# Designing a minibinder against FliW

How do you cover a greasy patch of protein when its rim is studded with charges? That is the problem at this site on FliW, a flagellar assembly factor from Bacillota. Aromatic and aliphatic side chains lie beside acidic loops and a few lysines, so a binder has to bury nonpolar surface without stranding charged groups away from water.

The target sequence: MKLNTKHFGEIEIDENRIITFPDGLLAFENNKKFIIIDNPDQEIPFQWLQSIDDPDLAFVIINPFIFKKDYEFDIPKAVVKKLEIQEEKDVAVYSIVVVPDDITKMTANLSGPVIINTKSKIGKQIVLEDSRYSTKHYILEELKQGQVE

The starting binder, 75 residues long: MKLTLEYRASDGRRVEFEFDVDDLIEALRDLVKVLSTFDKKDRKEFSKKFLEKYGQDEELRLLVQIALFLFERRN

The two are predicted to dock like this:
């Protein structure tokens, strides 16, 4: 199918790649269908979670484990059931990234991970109640904390 | 600790990029500055050489990936 996007123009997508978010995303509860647009060059880890229905709505996302190796949380049993998760290997975890004008101040939302079952193509954004995680983690600061002192 | 990368741009310029691995914020700023002097082809080739030399270091790999992402956004 053809999809109009603000940032990529008209692109052709495989309908099998559409991910359904039955509850939408936080603050975007009516946007329930998304696709992940990869960057094929250099395997750059930043991707886009693009709304199917709103060409202007896309989120920059990253696998948080790339910059926060100790990131950990339990997926609530109700979410496991709702996403039809049967195996851990089918679970993808993303953090929404904010990219400000000063790129060194790029942040990731670690308290609101986006959970996707890559087999069922069902996703949900959950909210963690863990004081270690906030909506604004500076990616470069998290990388520095992972360095040997 | 300072690391270097030499690169010959398509216009014939020899570029010596030097950066300090202990200051990732400044290293990213310097990397963005040097990449801004290149066209798209040279940005791709420079980044490829950077990854060949330093891409086993996860921090340095992500650093160049962030810089490239900036230029892909189309400011």
């Amino acid at each position: 199918m053809k999809l109009n996007t603000k940032h990529f123009g008209e692109i052709e997508i495989d309908e099998n790649r559409i991910i359904t978010f039955p509850d939408g995303l936080l603050a975007f509860e009516n946007n329930k269908k998304f696709i992940i647009i990869d960057n094929p060059d250099q395997e750059i880890p930043f991707q886009w979670l693009q709304s199917i229905d709103d060409p202007d709505l896309a989120f920059v996302i990253i696998n948080p484990f790339i910059f926060k190796k100790d990131y950990e949380f339990d997926i609530p049993k109700a979410v496991v059931k709702k996403l039809e998760i049967q195996e851990e290997k089918d679970v993808a975890v993303y953090s929404i990234v904010v990219v400000p004008d000063d790129i060194t101040k790029m942040t990731a939302n670690l308290s609101g991970p986006v959970i996707i079952n890559t087999k069922s193509k069902i996703g949900k954004q959950i909210v963690l109640e863990d004081s270690r995680y906030s909506t604004k983690h500076y990616i470069l600061e998290e990388l520095k904390q992972g360095q040997v002192e | 600790m300072k690391l270097t990368l030499e690169y010959r741009a398509s216009d014939g310029r020899r570029v010596e990029f030097e950066f300090d691995v202990d200051d990732l914020i400044e290293a990213l700023r310097d990397l963005v500055k040097v990449l801004s002097t290149f066209d798209k082809k040279d940005r791709k080739e420079f980044s490829k050489k950077f990854l060949e030399k330093y891409g086993q270091d996860e921090e340095l790999r992500l650093l160049v990936q962030i810089a490239l992402f900036l230029f892909e956004r189309r400011n």

The binder meets FliW with its first and third helices, and each round mutates the best design so far. All structures and binding outcomes here come from computation rather than measurement.

Round 1. Changing L to V at position 28 and L to A at position 62 produces looser predicted binding than the starting design. In the first helix, L28 rests on target I103 and T104, while L62, in the third, meets target I66 and L143. The variant cannot be placed reliably. Trimming both leucines plausibly removes useful nonpolar surface, though their effects cannot be separated.

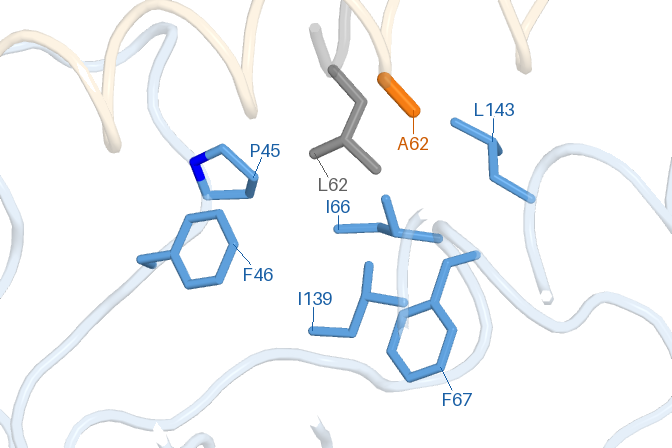
L to A at position 62, with the old side chain gray, the new one orange, and target residues, including I66 and L143, blue. Each close-up shows one of several predicted models, with close polar atoms joined by dashes; the text follows the consensus of the predictions, so the two can differ.

Round 2. Mutating R to H at position 29 and E to W at position 58 yields a binder expected to grip far less firmly. Both original residues form salt bridges, R29 with target D102 and E58 with target K69, and R29 also hydrogen-bonds to target T104. No trustworthy complex emerges to show what the replacements do. The starting design stays.

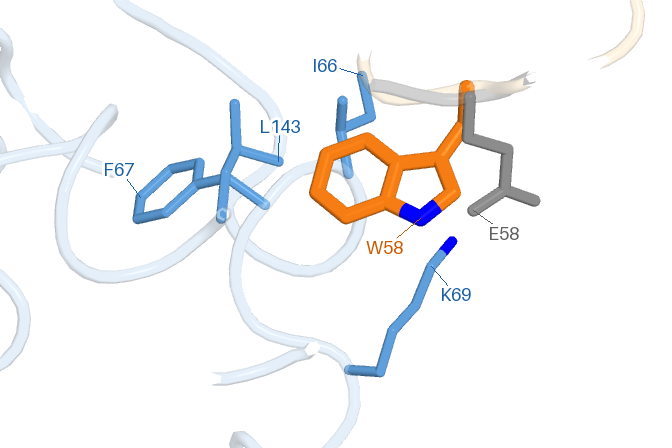
E to W at position 58, overlaid on the earlier design's pose near target I66, F67, K69 and L143.

Round 3. According to the model, I to D at position 25 with L to V at position 63 likely enhances binding. Binder I25 touches target T104 and L140, whereas D25 keeps only T104. Position 63 grazes target L140 before and after. These contacts do not explain the gain, but both mutations carry forward.

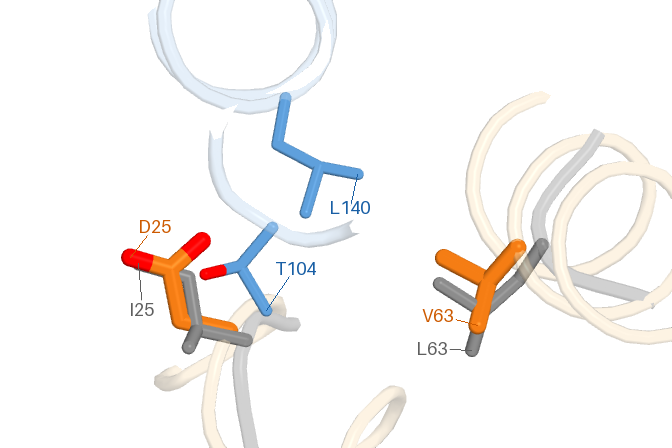
I to D at position 25 and L to V at position 63, beside target T104 and L140.

Round 4. Compared with the new best design so far, E to F at position 58 and E to A at position 59 produce much looser predicted binding. Binder E58 pairs with target K69, and E59 now lies against target L143. The variant has no dependable pose. This part of the third helix may prefer polar side chains, and the pair is dropped.

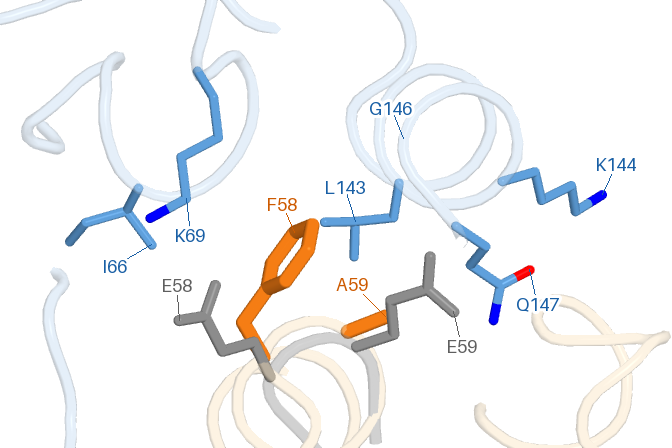
E to F at position 58 and E to A at position 59, near target K69, L143 and Q147.

Round 5. Swapping E to L at position 58 and E to Y at position 72 yields a weaker modelled grip. Binder L58 only brushes target I66 and K69, with no salt bridge. Y72 trades a hydrogen bond to target N39 for packing against target N39, P40 and W48. That added aromatic contact apparently cannot offset the other changes, and neither mutation is kept.

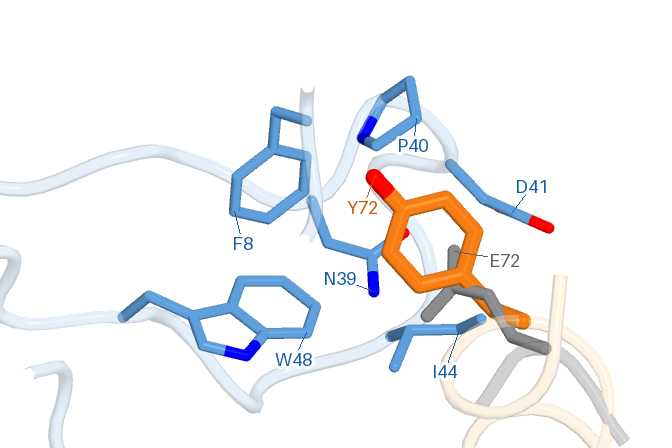
E to Y at position 72, among target N39, P40, D41 and W48.

Round 6. The model suggests that V to T at position 63 with R to Q at position 73 diminishes binding. Binder T63 loses a faint contact with target L140. The long R73 side chain leans on target V99, while the shorter glutamine merely skims target W48 and V60. Reduced packing is a reasonable explanation, and both mutations are discarded.

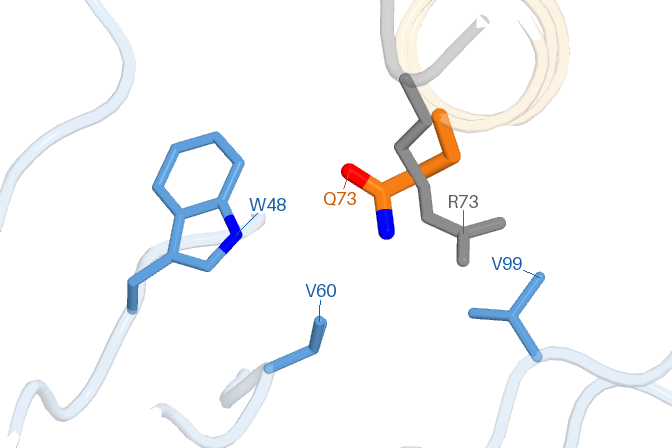
R to Q at position 73, with target W48, V60 and V99.

Round 7. Introducing L to N at position 28 and E to F at position 59 produces far looser computed binding. Binder L28 sits against target I103, T104 and L140, a largely nonpolar setting where an amide could struggle to find hydrogen bonds. With no credible pose for the variant, F59 could equally be responsible. The round 3 design remains.

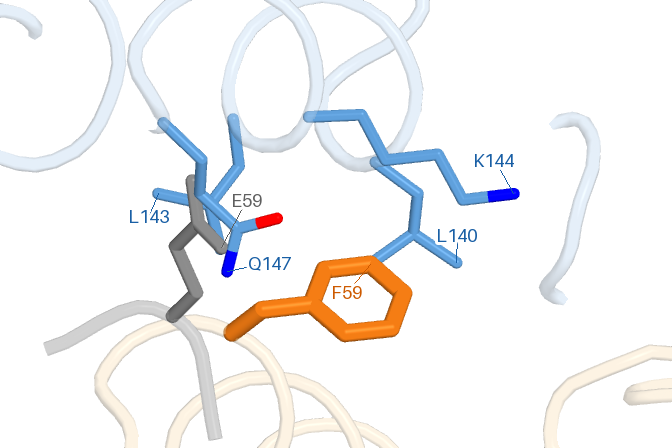
E to F at position 59, near target L140, L143, K144 and Q147.

Round 8. With E to M at position 58 and I to W at position 66, the binder is predicted to hold much less firmly. Its I66 nestles among target F46, I103 and M106, where tryptophan may simply be too bulky. The model finds no convincing placement, and position 58 changes too, so crowding is only an inference. Both are rejected.

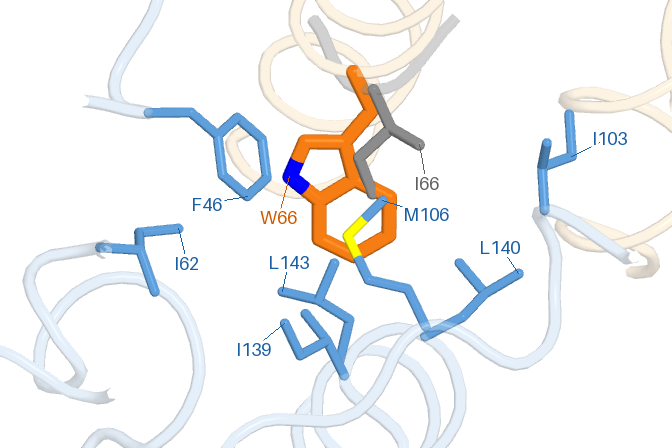
I to W at binder position 66, with target F46, I103 and M106.

Round 9. By the model's estimate, V to E at position 21 with E to L at position 72 likely has little effect on binding. Position 21, in a binder loop, makes no lasting target contact either way. L72 exchanges the hydrogen bond to target N39 for contact with target I44, while binder L70 loses its packing on target I103. The hydrogen bond looks replaceable, but the best design so far stands.

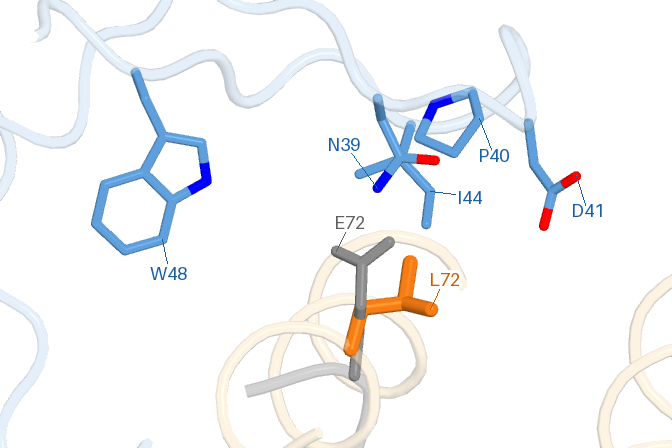
E to L at position 72, beside target N39, I44 and W48.

Round 10. Changing E to K at position 59 and L to Y at position 62 loosens predicted binding. Position 59 gives up target L143 for a glancing touch on target Q147. Y62 keeps leucine's partners, target I66 and L143, although a larger, flatter side chain may fit them less well. Either mutation could be at fault, and neither carries forward.

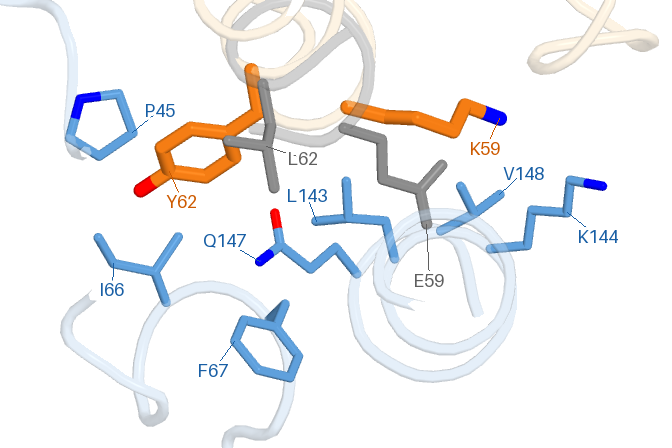
E to K at position 59 and L to Y at position 62, near target I66, L143 and Q147.

Round 11. Mutating E to K at position 58 and E to R at position 59 yields a binder expected to grip more firmly. R59 packs against target Q147 and hydrogen-bonds to it. K58 has no stable target contact, so the salt bridge to target K69 goes, as does the one between binder R29 and target D102. Neither bridge appears essential. The arginine's contacts may help, as may added positive charge against an acidic target. Both mutations are kept.

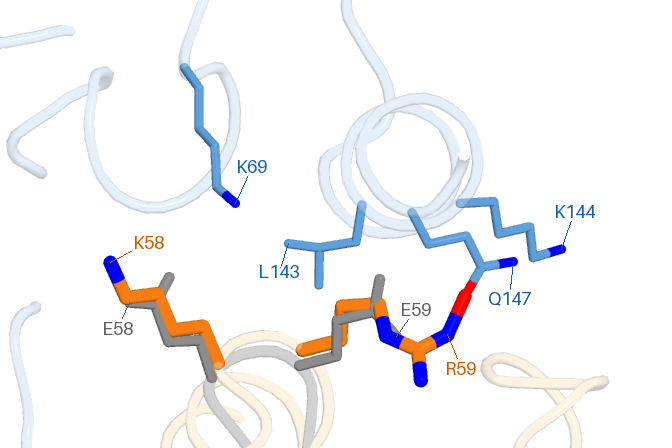
E to K at position 58 and E to R at position 59, with target K69, L143 and Q147.

Round 12. The model indicates that D to Y at position 25 with L to I at position 28 sharply diminishes binding. By now, binder D25 touches target T104 and forms a salt bridge with target K144, despite the like charge of nearby E141. Binder L28 contacts target I103, T104 and L140. Tyrosine cannot make that bridge, and isoleucine branches closer to the backbone than leucine. Either could matter, but the variant's pose is uncertain. Both are dropped.

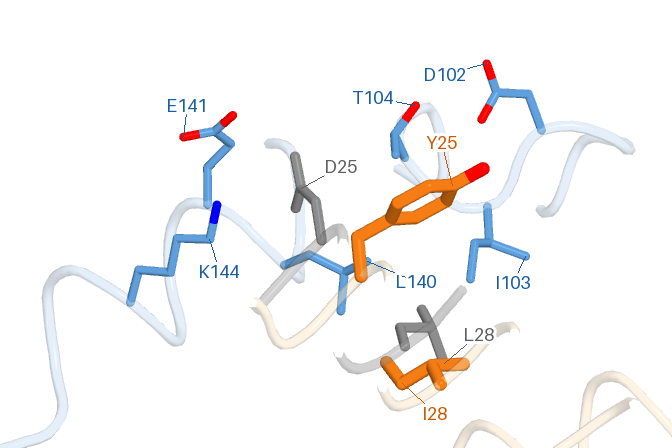
D to Y at position 25 and L to I at position 28, near target I103, T104, L140 and K144.

Round 13. Making E to D at position 6 and L to G at position 70 produces roughly equivalent predicted binding. Position 6, on the binder's first strand, has no persistent target partner. G70 retains only a trace of leucine's contact with target I103, and binder R59 loses its hydrogen bond to target Q147. These losses seem tolerable here, but the round 11 design stays.

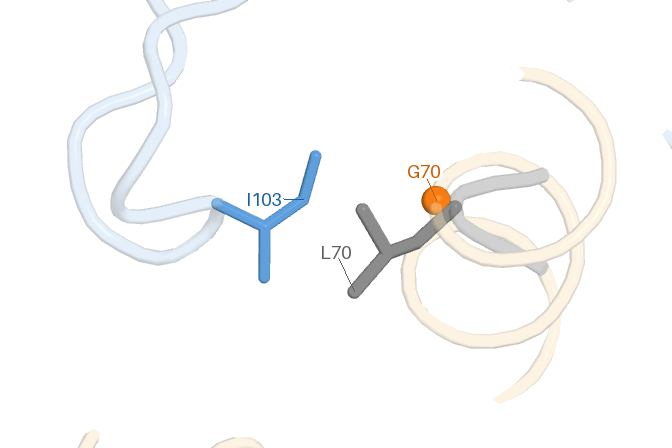
L to G at position 70, beside target I103.

Round 14. Combining L to A at position 28, R to Y at position 73 and R to F at position 74 yields a firmer modelled grip. Where R73 touches only target V99, Y73 also reaches target H7, W48 and V60. F74 brings a previously idle position onto target V99, P100 and D101. A28 keeps just target I103. Elsewhere, binder R29 regains its bridge to target D102, binder V32 meets target I103, and binder L70 meets target M106. The rings plausibly help by covering more nonpolar surface, though no mutation is tested alone. All three carry forward.

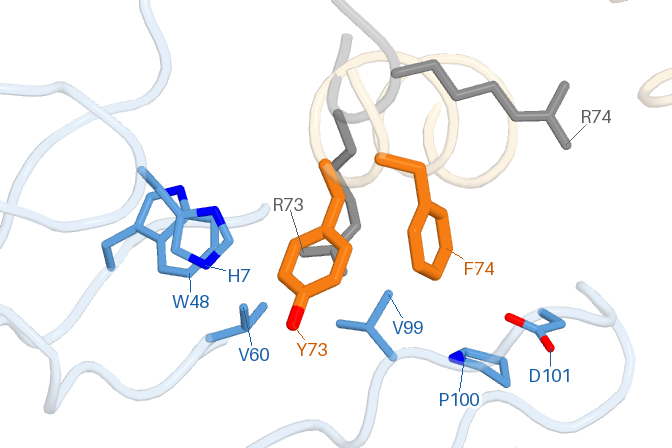
R to Y at position 73 and R to F at position 74, with target H7, W48, V60, V99, P100 and D101.

Round 15. In the model, D to N at position 25 with I to L at position 66 likely diminishes binding a great deal. N25 hydrogen-bonds to target T104 but lacks the bridge to target K144. L66 adds target V99 to its neighbours F46, I103 and M106. The whole binder shifts: its R59 and V63 gain target L140 and its L62 gains target F46, while its L24 leaves target L143 and K144 and its R29 loses the hydrogen bond to target T104. The new contacts apparently cannot repay those lost by the first helix, and the pair is discarded.

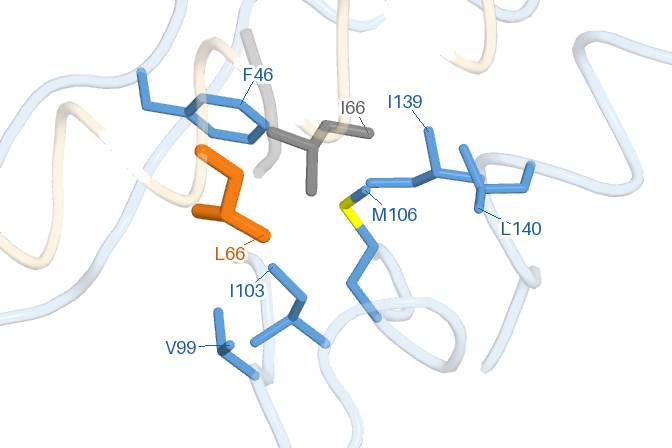
I to L at binder position 66, among target F46, V99, I103 and M106.

Round 16. Changing L to R at position 62 and Y to F at position 73 produces much looser computed binding, with no reliable pose. Arginine brings a charge to a spot facing target I66 and L143, where burial is probably costly. Phenylalanine removes the hydroxyl from the ring that contacts target H7, W48, V60 and V99, which might also contribute. Neither is kept.

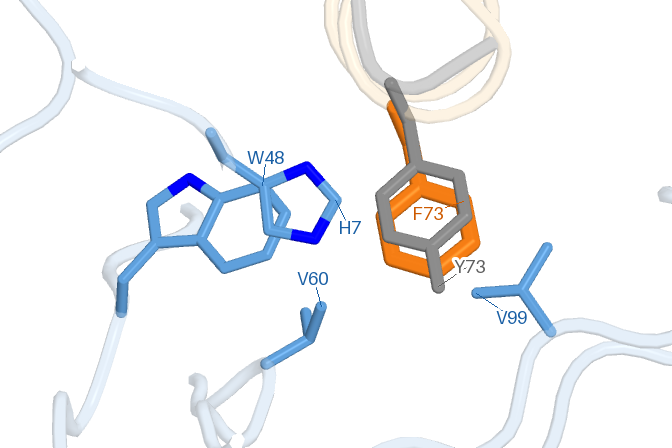
Y to F at position 73, with target H7, W48, V60 and V99.

Round 17. Together, L to F at position 24, L to A at position 70 and F to M at position 74 yield a far weaker predicted grip. F24 keeps target L143 but loses K144, A70 keeps target I103 but loses M106, and M74 meets target V60 and V99 while giving up P100 and D101. Other contacts rearrange too: binder F71 gains target I103, for example, while binder A28 loses it. No single cause stands out, and all three are rejected.

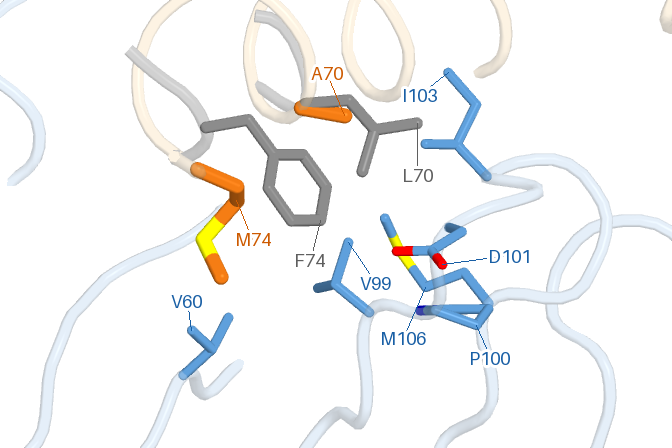
L to A at position 70 and F to M at position 74, near target V60, V99, I103 and M106.

The overall best is the round 14 design, predicted to bind far better than the start, with a confidently modelled interface. It carries D25 and V63 from round 3, K58 and R59 from round 11, and A28, Y73 and F74 from round 14.

The final sequence: MKLTLEYRASDGRRVEFEFDVDDLDEAARDLVKVLSTFDKKDRKEFSKKFLEKYGQDKRLRLVVQIALFLFEYFN

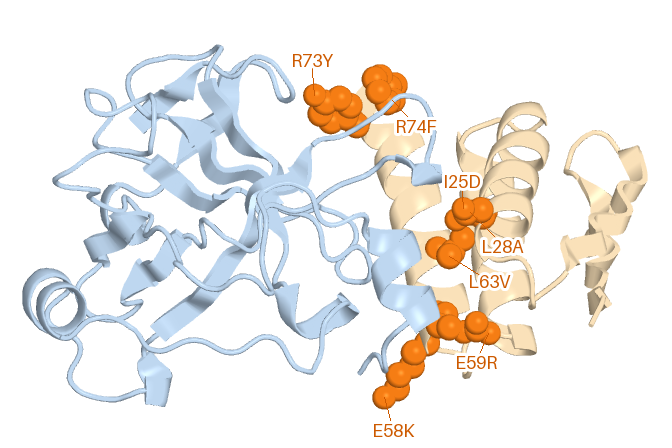
The final complex, with the target pale blue, the binder pale orange, and side chains that differ from the start as orange spheres.

So what does FliW want? The predictions favor a nonpolar face along the binder's third helix. Aliphatic L62 covers target I66 and L143, and the binder's own I66 fits among target F46, I103 and M106. Aromatic F69, never mutated, spans target I44, F46, W48, V60 and V99, and the rings of binder Y73 and F74 extend that coverage around target V99.

On the first helix, the favored design places L24 against target L143, and small nonpolar A28 and V32 against target I103. Complementary charges flank them: D25 for target K144 and R29 for target D102. At binder positions 58 and 59, the predictions prefer lysine and arginine to two glutamates.

They disfavor variants with hydrophobic residues at 58 or 59, replacements for binder L62 or I66, or the loss of D25, although each of those mutations comes with another. Above all, an added contact is no guarantee of better predicted binding, especially when it comes at the cost of contacts elsewhere.